Researcher: The target is the spore protease YyaC from Bacillota, possibly just one domain of it: MEIKNYTLSAFNNYAADGVAEALSDVIPLGKTPMFICIGSDLVLGDSLGPLVGTLLKKRSVSAYVYGTLNLPITAKEVEYAKTYLKQMHPSSVAVAIDAAVGSDDDVGLIKVVSRGLKPGLGVDKNLGLIGDVSIIGVVAAKSVKNYNLYNLTRLNLIYKMAEKIADGIQTFITDRFECDKVKTNA

The starting binder is a nanobody: QVQLVESGGGSVQAGGSLRLSCAASGSTDDIYAVGWFRQAPGKEREGVAALIIILEKTYYADSVKGRFTVSLDNAKNTVYLQMNSLKPEDTALYYCAAALRFRLNRLAESSYDYWGQGTQVTVSA

Predicted structure:
Amino acid sequence: MEIKNYTLSAFNNYAADGVAEALSDVIPLGKTPMFICIGSDLVLGDSLGPLVGTLLKKRSVSAYVYGTLNLPITAKEVEYAKTYLKQMHPSSVAVAIDAAVGSDDDVGLIKVVSRGLKPGLGVDKNLGLIGDVSIIGVVAAKSVKNYNLYNLTRLNLIYKMAEKIADGIQTFITDRFECDKVKTNA
Amino acid sequence: QVQLVESGGGSVQAGGSLRLSCAASGSTDDIYAVGWFRQAPGKEREGVAALIIILEKTYYADSVKGRFTVSLDNAKNTVYLQMNSLKPEDTALYYCAAALRFRLNRLAESSYDYWGQGTQVTVSA
Repeated sequence: MEIKNYTLSAFNNYAADGVAEALSDVIPLGKTPMFICIGSDLVLGDSLGPLVGTLLKKRSVSAYVYGTLNLPITAKEVEYAKTYLKQMHPSSVAVAIDAAVGSDDDVGLIKVVSRGLKPGLGVDKNLGLIGDVSIIGVVAAKSVKNYNLYNLTRLNLIYKMAEKIADGIQTFITDRFECDKVKTNA
Repeated sequence: QVQLVESGGGSVQAGGSLRLSCAASGSTDDIYAVGWFRQAPGKEREGVAALIIILEKTYYADSVKGRFTVSLDNAKNTVYLQMNSLKPEDTALYYCAAALRFRLNRLAESSYDYWGQGTQVTVSA
């Protein structure tokens, strides 16, 4: 099965719609998503996931959301919880949301991939994938000289990315599950 | 405001190829998606292809998959429909359409906000 990988700029006027479009393609019709928002607010570059989760909760988006600024879930915690979350949601598609580093040209990109997420910085690479689908925000450039670039990420970038991702998720959930106005008798 | 002008229609023998063009003008930065539709004589207009610009994602009706290809030339604000292996059943008036936002059904007329006047494609046996 071929892995779908969609990339878009958080600064594009259609970024939120692009996220919604990508999610509609990678989440099969009839499957319910749940969102696992990975990270913490201890380092600004790691706060993308928790900020998305917080925005989704505040907007009362009609989906299960795990990981917020108030109750963050790190990659280690989600590894222990992923069997539990799968038992709680056996037929759901788990959508993992996390920050990443990339090339200079990739900073500001949002990626939606039809594959689970490899754990972030400092996590054992052999722990397996988190989720079934991933949304990745590239928040900083990778540098062999400057490991702390993750800590130098501007809040404006993180917040803008989080808003676009949350808007896109909200649009997707509304269109898939709440705006079924036509009952198919036409 | 968006204006769309189709061109490239004509007559061709079965098995031939045509390339349709959809030139967009006006507020072209507001275009989220471009769709191609066709209306055969006595039939309702049907969606045949769509392009979601931000993702470069394409959609095709089953009847044209593998034969038709949508592409974009950003520099010219033009979307193309390459039609290969044409059949008499492809004979129709072809329209391009533009959508300004995400919509659930990419091949439905109701998903599109602006329409061209159409260009005739005739495929002889």

Where does it sit?

Modeller: It covers the target's helical stretch from Asp17 to Asp25, along with strand residues Tyr6 and Leu8, loop residues Asn12 and Tyr14, and helical Thr171 and Asp175. Numbering is sequential along each chain, not by an antibody scheme. None of these binders has been made or tested; structures and outcomes alike are computed. Each round alters the best design so far, the template.

Researcher: Would I31F make the binder better?

Modeller: Probably, yes, by a large margin, and it becomes the template. Either side chain in this CDR1 position only grazes target Tyr14. Elsewhere, binder Leu55 gains contact with target Leu8, and binder Leu100 loses a backbone hydrogen bond to Tyr14. These contacts hardly explain so large a gain.

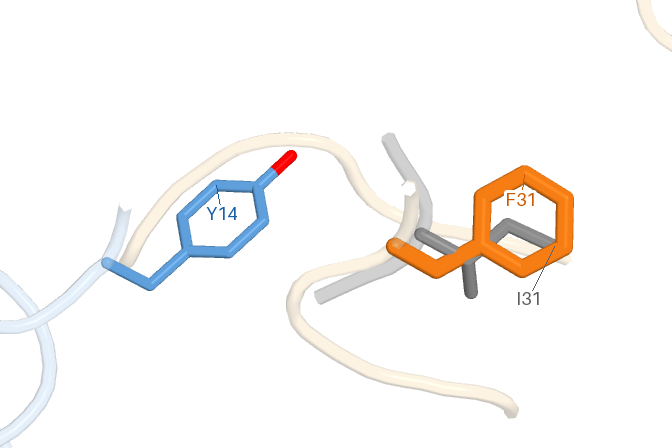
I31F beside target Tyr14, with the old side chain gray, the new one orange and the target's residues blue. Only one of the repeated predictions is pictured each time, with dashes for its possible hydrogen bonds; some don't hold up in repeat predictions, and the text doesn't count them.

Researcher: Is complex formation favoured or disfavoured by D29L+D30Y+I52N?

Modeller: Strongly disfavoured, in the prediction, with no reliable placement of the binder. In the template, Asp29 brushes target Tyr14, Asp30 makes a backbone hydrogen bond to it, and Ile52 in CDR2 rests against target Glu21. No single swap can be blamed.

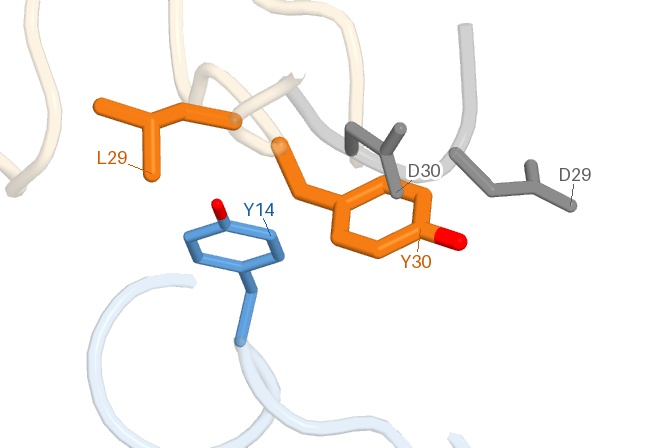
D30Y and D29L near target Tyr14.

Researcher: Does the Y32D variant hold on more tightly?

Modeller: Seemingly not; its predicted grip loosens sharply, and its position becomes uncertain. Binder Tyr32 lies against target Tyr14 and Asp17, hydrogen bonding to Glu21 and the Asp17 backbone. Aspartate removes the ring and probably suffers repulsion from those two acids.

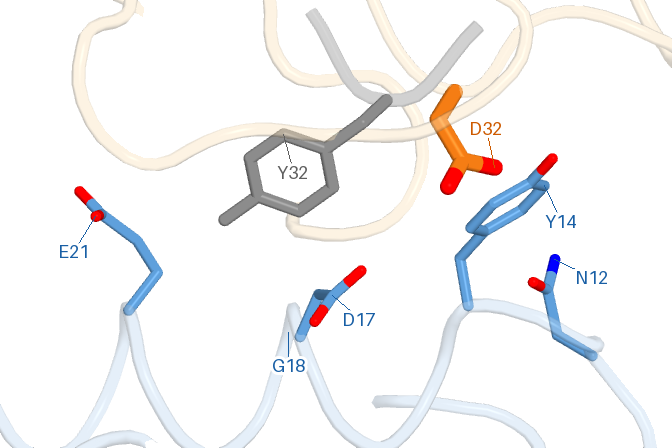
Y32D among target Tyr14, Asp17 and Glu21.

Researcher: Does Y59N make it a weaker binder?

Modeller: Yes, it is predicted to be weaker. Tyr59 in CDR2 touches and hydrogen bonds to target Glu21, which asparagine seems too short to reach. Binder Lys57 gains a salt bridge to Glu21, but binder Arg106 loses its hydrogen bond to target Ser24.

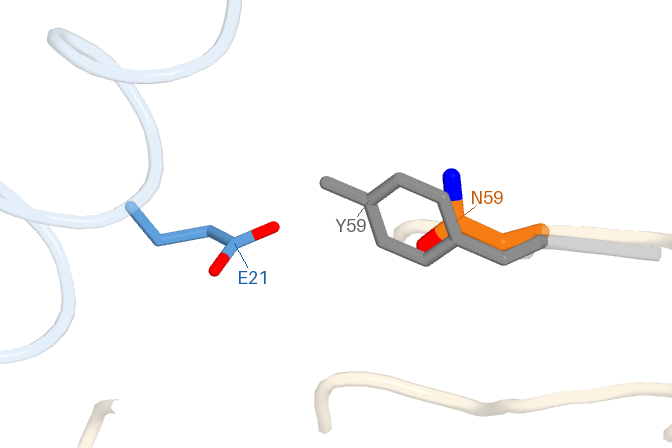
Y59N beside target Glu21.

Researcher: How does binding shift, if at all, with F31L?

Modeller: Predicted binding shifts far downward. Leucine still grazes target Tyr14, while the first round's changes at binder Leu55 and Leu100 reverse. Since both isoleucine and leucine trail phenylalanine, the ring may help shape the loop.

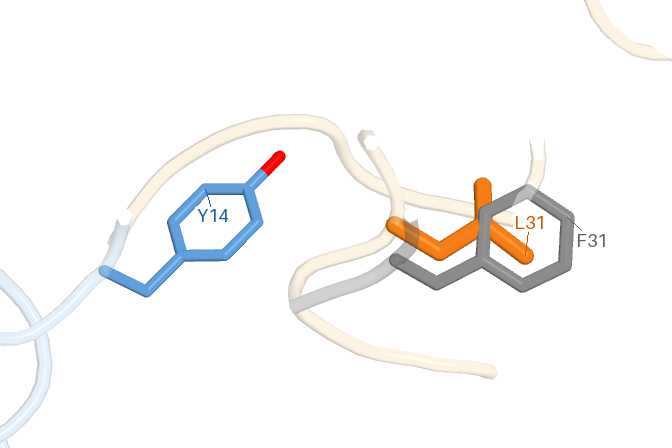
F31L beside target Tyr14.

Researcher: Would Y32F make the binder better?

Modeller: Probably, yes; it is predicted to improve, and becomes the template. Phe32 gives up both hydrogen bonds but lies against target Tyr14, Asp17 and Glu21. I infer that the ring is what matters, and that the hydroxyl's bonds do not repay the cost of taking it out of water.

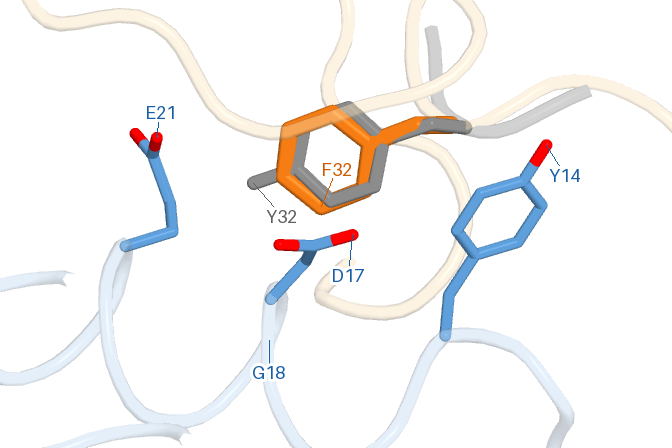
Y32F among target Tyr14, Asp17, Gly18 and Glu21.

Researcher: Is complex formation favoured or disfavoured by L104I?

Modeller: Neither; the prediction is about the same, so Leu104 stays. This CDR3 leucine only skims target Asp175, and isoleucine skims Asp175 and Arg176. Neither greasy side chain appears to offer those charged residues much.

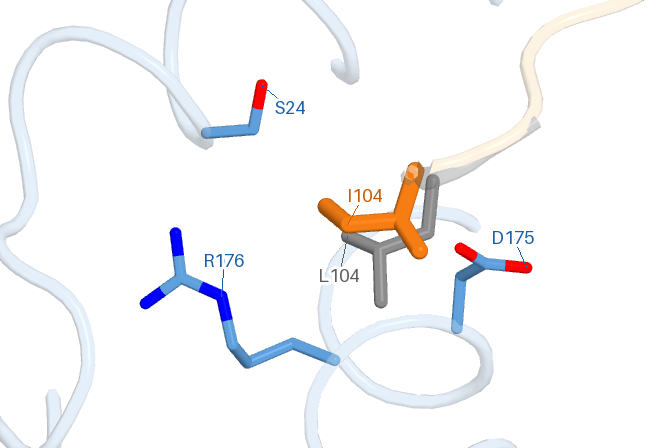
L104I near target Ser24, Asp175 and Arg176.

Researcher: Does I54F+L55I+R106K hold on more tightly?

Modeller: Seemingly not; its modelled grip is far looser. In CDR2, position 54 trades target Asn12 for Gly18, and position 55 keeps target Tyr6 but loses Glu21 and Ala22. In CDR3, lysine keeps the salt bridge to Glu21, but not arginine's packing there or its hydrogen bond to target Ser24. New contacts from binder Phe32 and Leu104 do not compensate, and the swaps' effects cannot be separated.

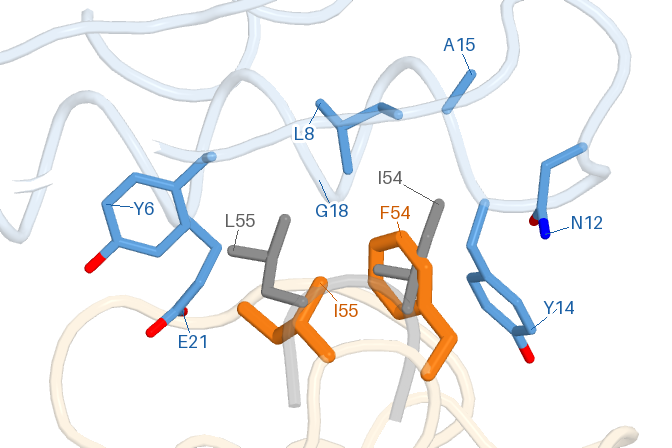
I54F and L55I among target Tyr6, Leu8, Asn12, Tyr14, Gly18 and Glu21.

Researcher: Does L55H weaken the binder?

Modeller: Yes, it is expected to be much weaker. Histidine still meets target Tyr6 and hydrogen bonds to Glu21, but loses leucine's close fit against Glu21 and Ala22. Binder Lys57 also loses its salt bridge to target Asp25. Nonpolar packing seems worth more here than a polar bond.

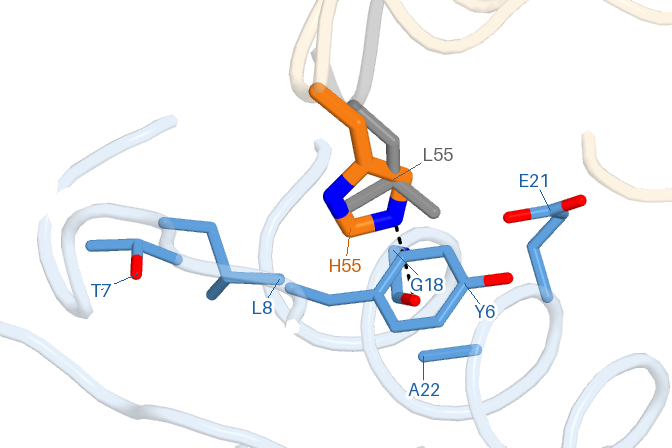
L55H among target Tyr6, Leu8, Glu21 and Ala22.

Researcher: How does binding shift with I54V+L104Q+N105R?

Modeller: Predicted binding shifts upward, and all three swaps enter the template. Gln104 makes a backbone hydrogen bond to target Asp175 and both touches and hydrogen bonds to Arg176, plausibly suiting that polar patch. Val54 loses target Leu8 but keeps Asn12 and Tyr14, while binder Leu55 gains target Gly18. Position 105 has no lasting contact before or after. This round alone cannot divide the credit.

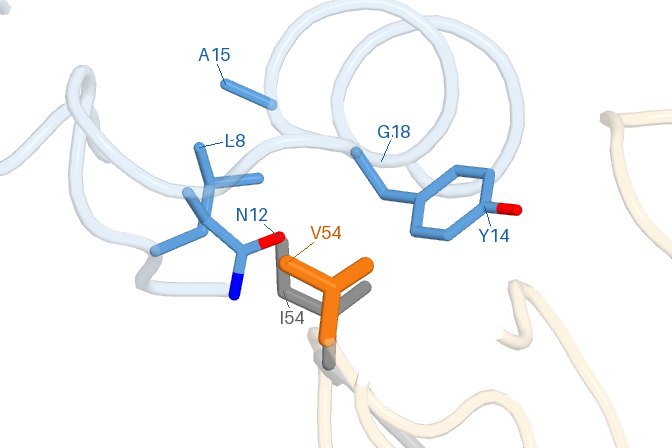
I54V among target Leu8, Asn12, Tyr14 and Gly18.

Researcher: Would F32N+F102L+R106K make the binder better?

Modeller: Probably not; it looks far worse, with no dependable complex predicted. The template's Phe102, in CDR3, spreads across target Asp17, Ala20, Glu21, Ser24, Thr171 and Asp175. Replacing it along with Phe32 and Arg106 disturbs three partners of Glu21 together, and any could matter.

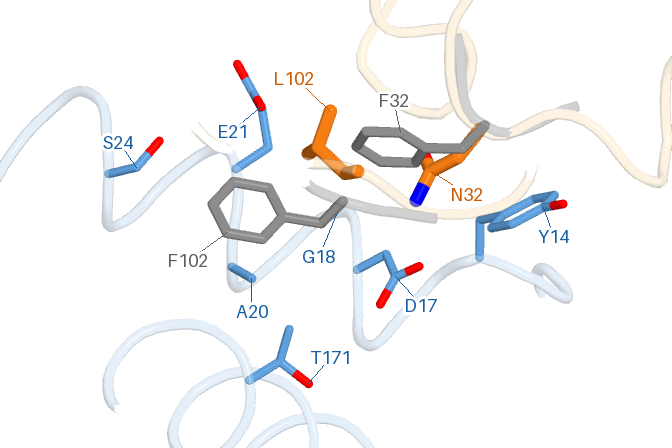
F102L and F32N, laid onto the earlier design's pose, among target Tyr14, Asp17, Glu21, Ser24 and Thr171.

Researcher: Is complex formation favoured or disfavoured by D30M+L55F+F102L?

Modeller: Heavily disfavoured, as computed, and no convincing arrangement emerges. Phenylalanine may crowd the space binder Leu55 fills between the target's strand and helix, and leucine may cover less than Phe102. Replacing Asp30 might also disturb its backbone bond to target Tyr14. The cause is unresolved.

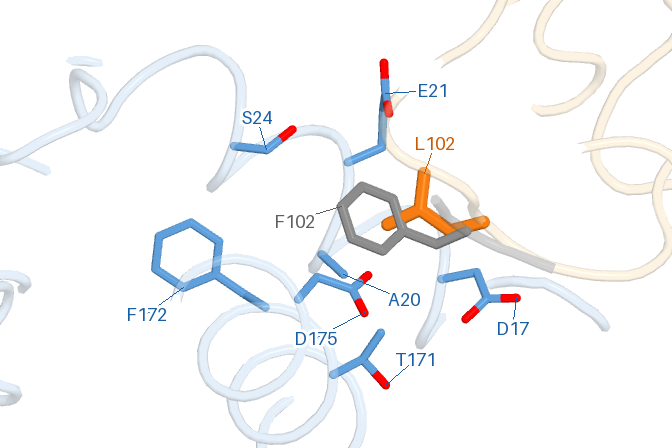
F102L among target Asp17, Ala20, Glu21, Ser24, Thr171 and Asp175.

Researcher: Does the V54I variant hold on more tightly?

Modeller: Seemingly not; its predicted grip stays similar, and the template keeps valine. Isoleucine regains target Leu8, while binder Leu55 loses target Gly18. This suggests the earlier gain comes from L104Q, N105R or both.

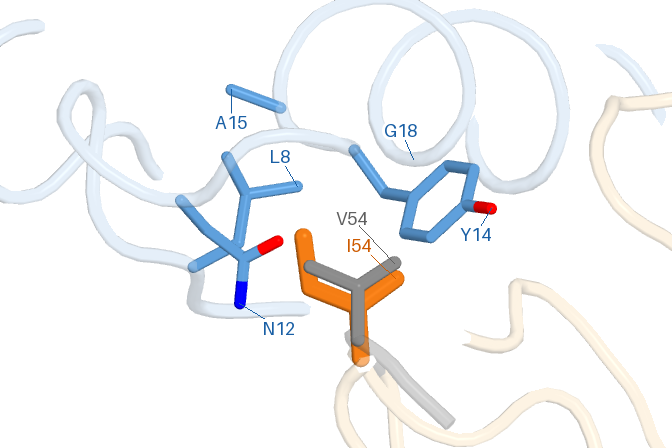
V54I among target Leu8, Asn12, Tyr14 and Gly18.

Researcher: Does F32Y+V54I+R105N make it a weaker binder?

Modeller: Yes, weaker in the prediction. Tyr32 recovers its hydrogen bonds and Ile54 reaches target Leu8, but binder Leu55 loses target Gly18 and binder Gln104 loses its hydrogen bond to target Arg176. Position 105 still has no stable contact. The decline fits the earlier preference for Phe32, though R105N may contribute indirectly.

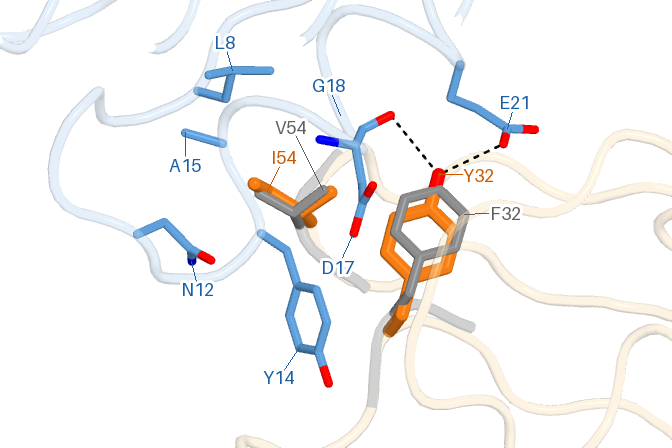
V54I and F32Y among target Leu8, Asn12, Tyr14, Asp17 and Glu21.

Researcher: How does binding shift with I52Y+Y59R+F102L?

Modeller: Computed binding drops steeply, and the binder cannot be placed with confidence. All three original side chains touch target Glu21. Arginine could in principle pair with that acid, but together these swaps probably spoil the fit around it.

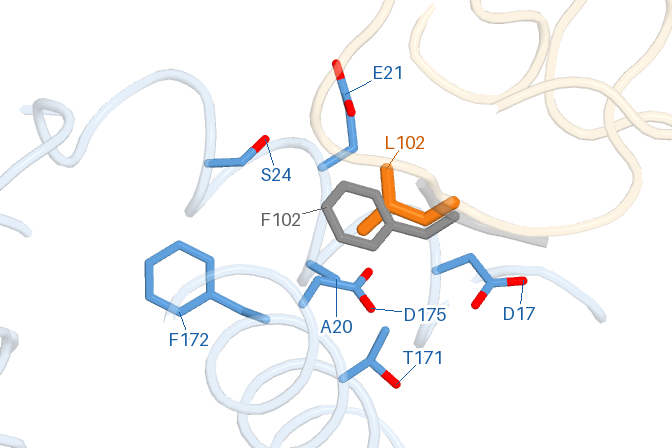
F102L near target Asp17, Glu21, Ser24, Thr171 and Asp175.

Researcher: Would I52T+F102S+S110P make the binder better?

Modeller: Probably not; the prediction is far worse, and the binder shifts position. Of phenylalanine's broad contacts, Ser102 retains only target Asp17. Thr52 adds a hydrogen bond to target Glu21 and binder Lys57 moves against it, but binder Phe32 and Tyr59 stop packing there, and Gln104 loses its hydrogen bond to target Arg176. Binder position 110 makes no persistent contact either way. The lost ring is a plausible cause, though not an isolated one.

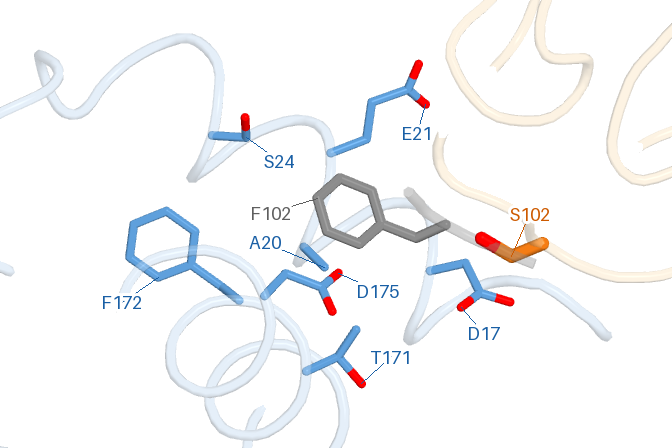
F102S among target Asp17, Ala20, Glu21, Ser24, Thr171 and Asp175.

Researcher: Is complex formation favoured or disfavoured by F31Y+V54D+R101K?

Modeller: Strongly disfavoured, as modelled. Asp54 hydrogen bonds to target Asn12 instead of nestling against Asn12 and Tyr14. Binder Leu55 loses target Gly18 and Ala22, and binder Tyr59 loses its packing against target Glu21. Positions 31 and 101 keep their glancing contacts. A charge at 54 may be costly, but position 31 has already mattered with little contact, so the blame stays open.

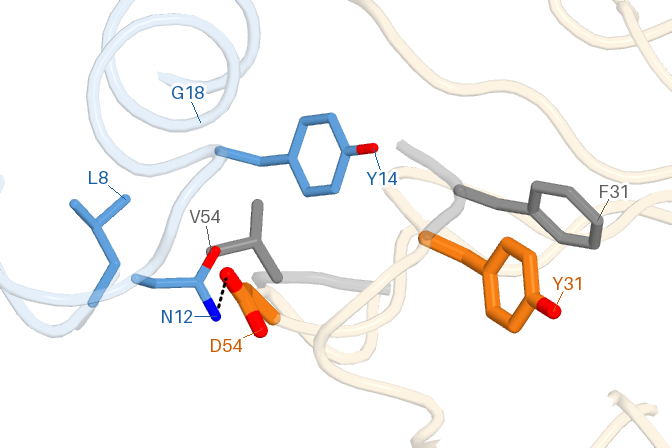
V54D and F31Y among target Leu8, Asn12, Tyr14 and Gly18.

Researcher: Which design is best overall?

Modeller: The one carrying I31F+Y32F+I54V+L104Q+N105R, predicted to be far better than the start, with a confidently modelled interface: QVQLVESGGGSVQAGGSLRLSCAASGSTDDFFAVGWFRQAPGKEREGVAALIIVLEKTYYADSVKGRFTVSLDNAKNTVYLQMNSLKPEDTALYYCAAALRFRQRRLAESSYDYWGQGTQVTVSA

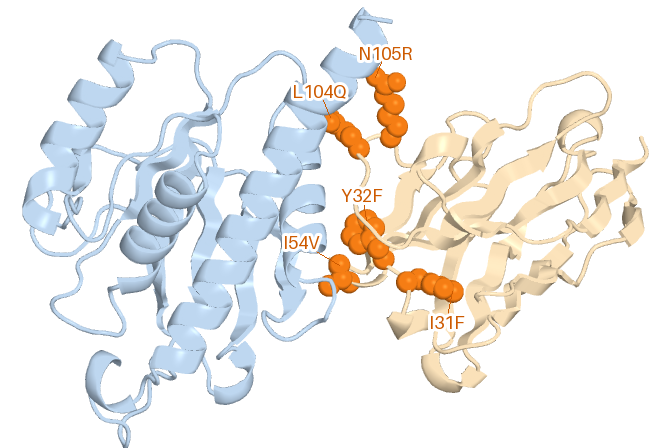
The whole final complex, with the target pale blue, the binder pale orange and side chains that differ from the start as orange spheres.

Researcher: What does this target want from a binder?

Modeller: The predictions favour enclosing target Glu21 with binder Phe32, Ile52, Leu55 and Phe102, while Tyr59 supplies a hydrogen bond and Arg106 a salt bridge. Single swaps support phenylalanine at 31 and 32, leucine at 55 and tyrosine at 59. The case for Ile52, Phe102 and Arg106 rests on contacts and combined swaps.

Around that core, binder position 54 takes valine or isoleucine, Lys57 pairs with target Asp25, and Asp30 and Leu100 make backbone hydrogen bonds to target Tyr14. Polar Gln104, accompanied by Arg105, appears to suit target Asp175 and Arg176.

The predictions argue against an acid at 32, an aliphatic side chain at 31, histidine at 55 and a short amide at 59. They also warn against chasing hydrogen bonds to Glu21: at both 32 and 55, the nonpolar side chain fares better than the one that makes the bond.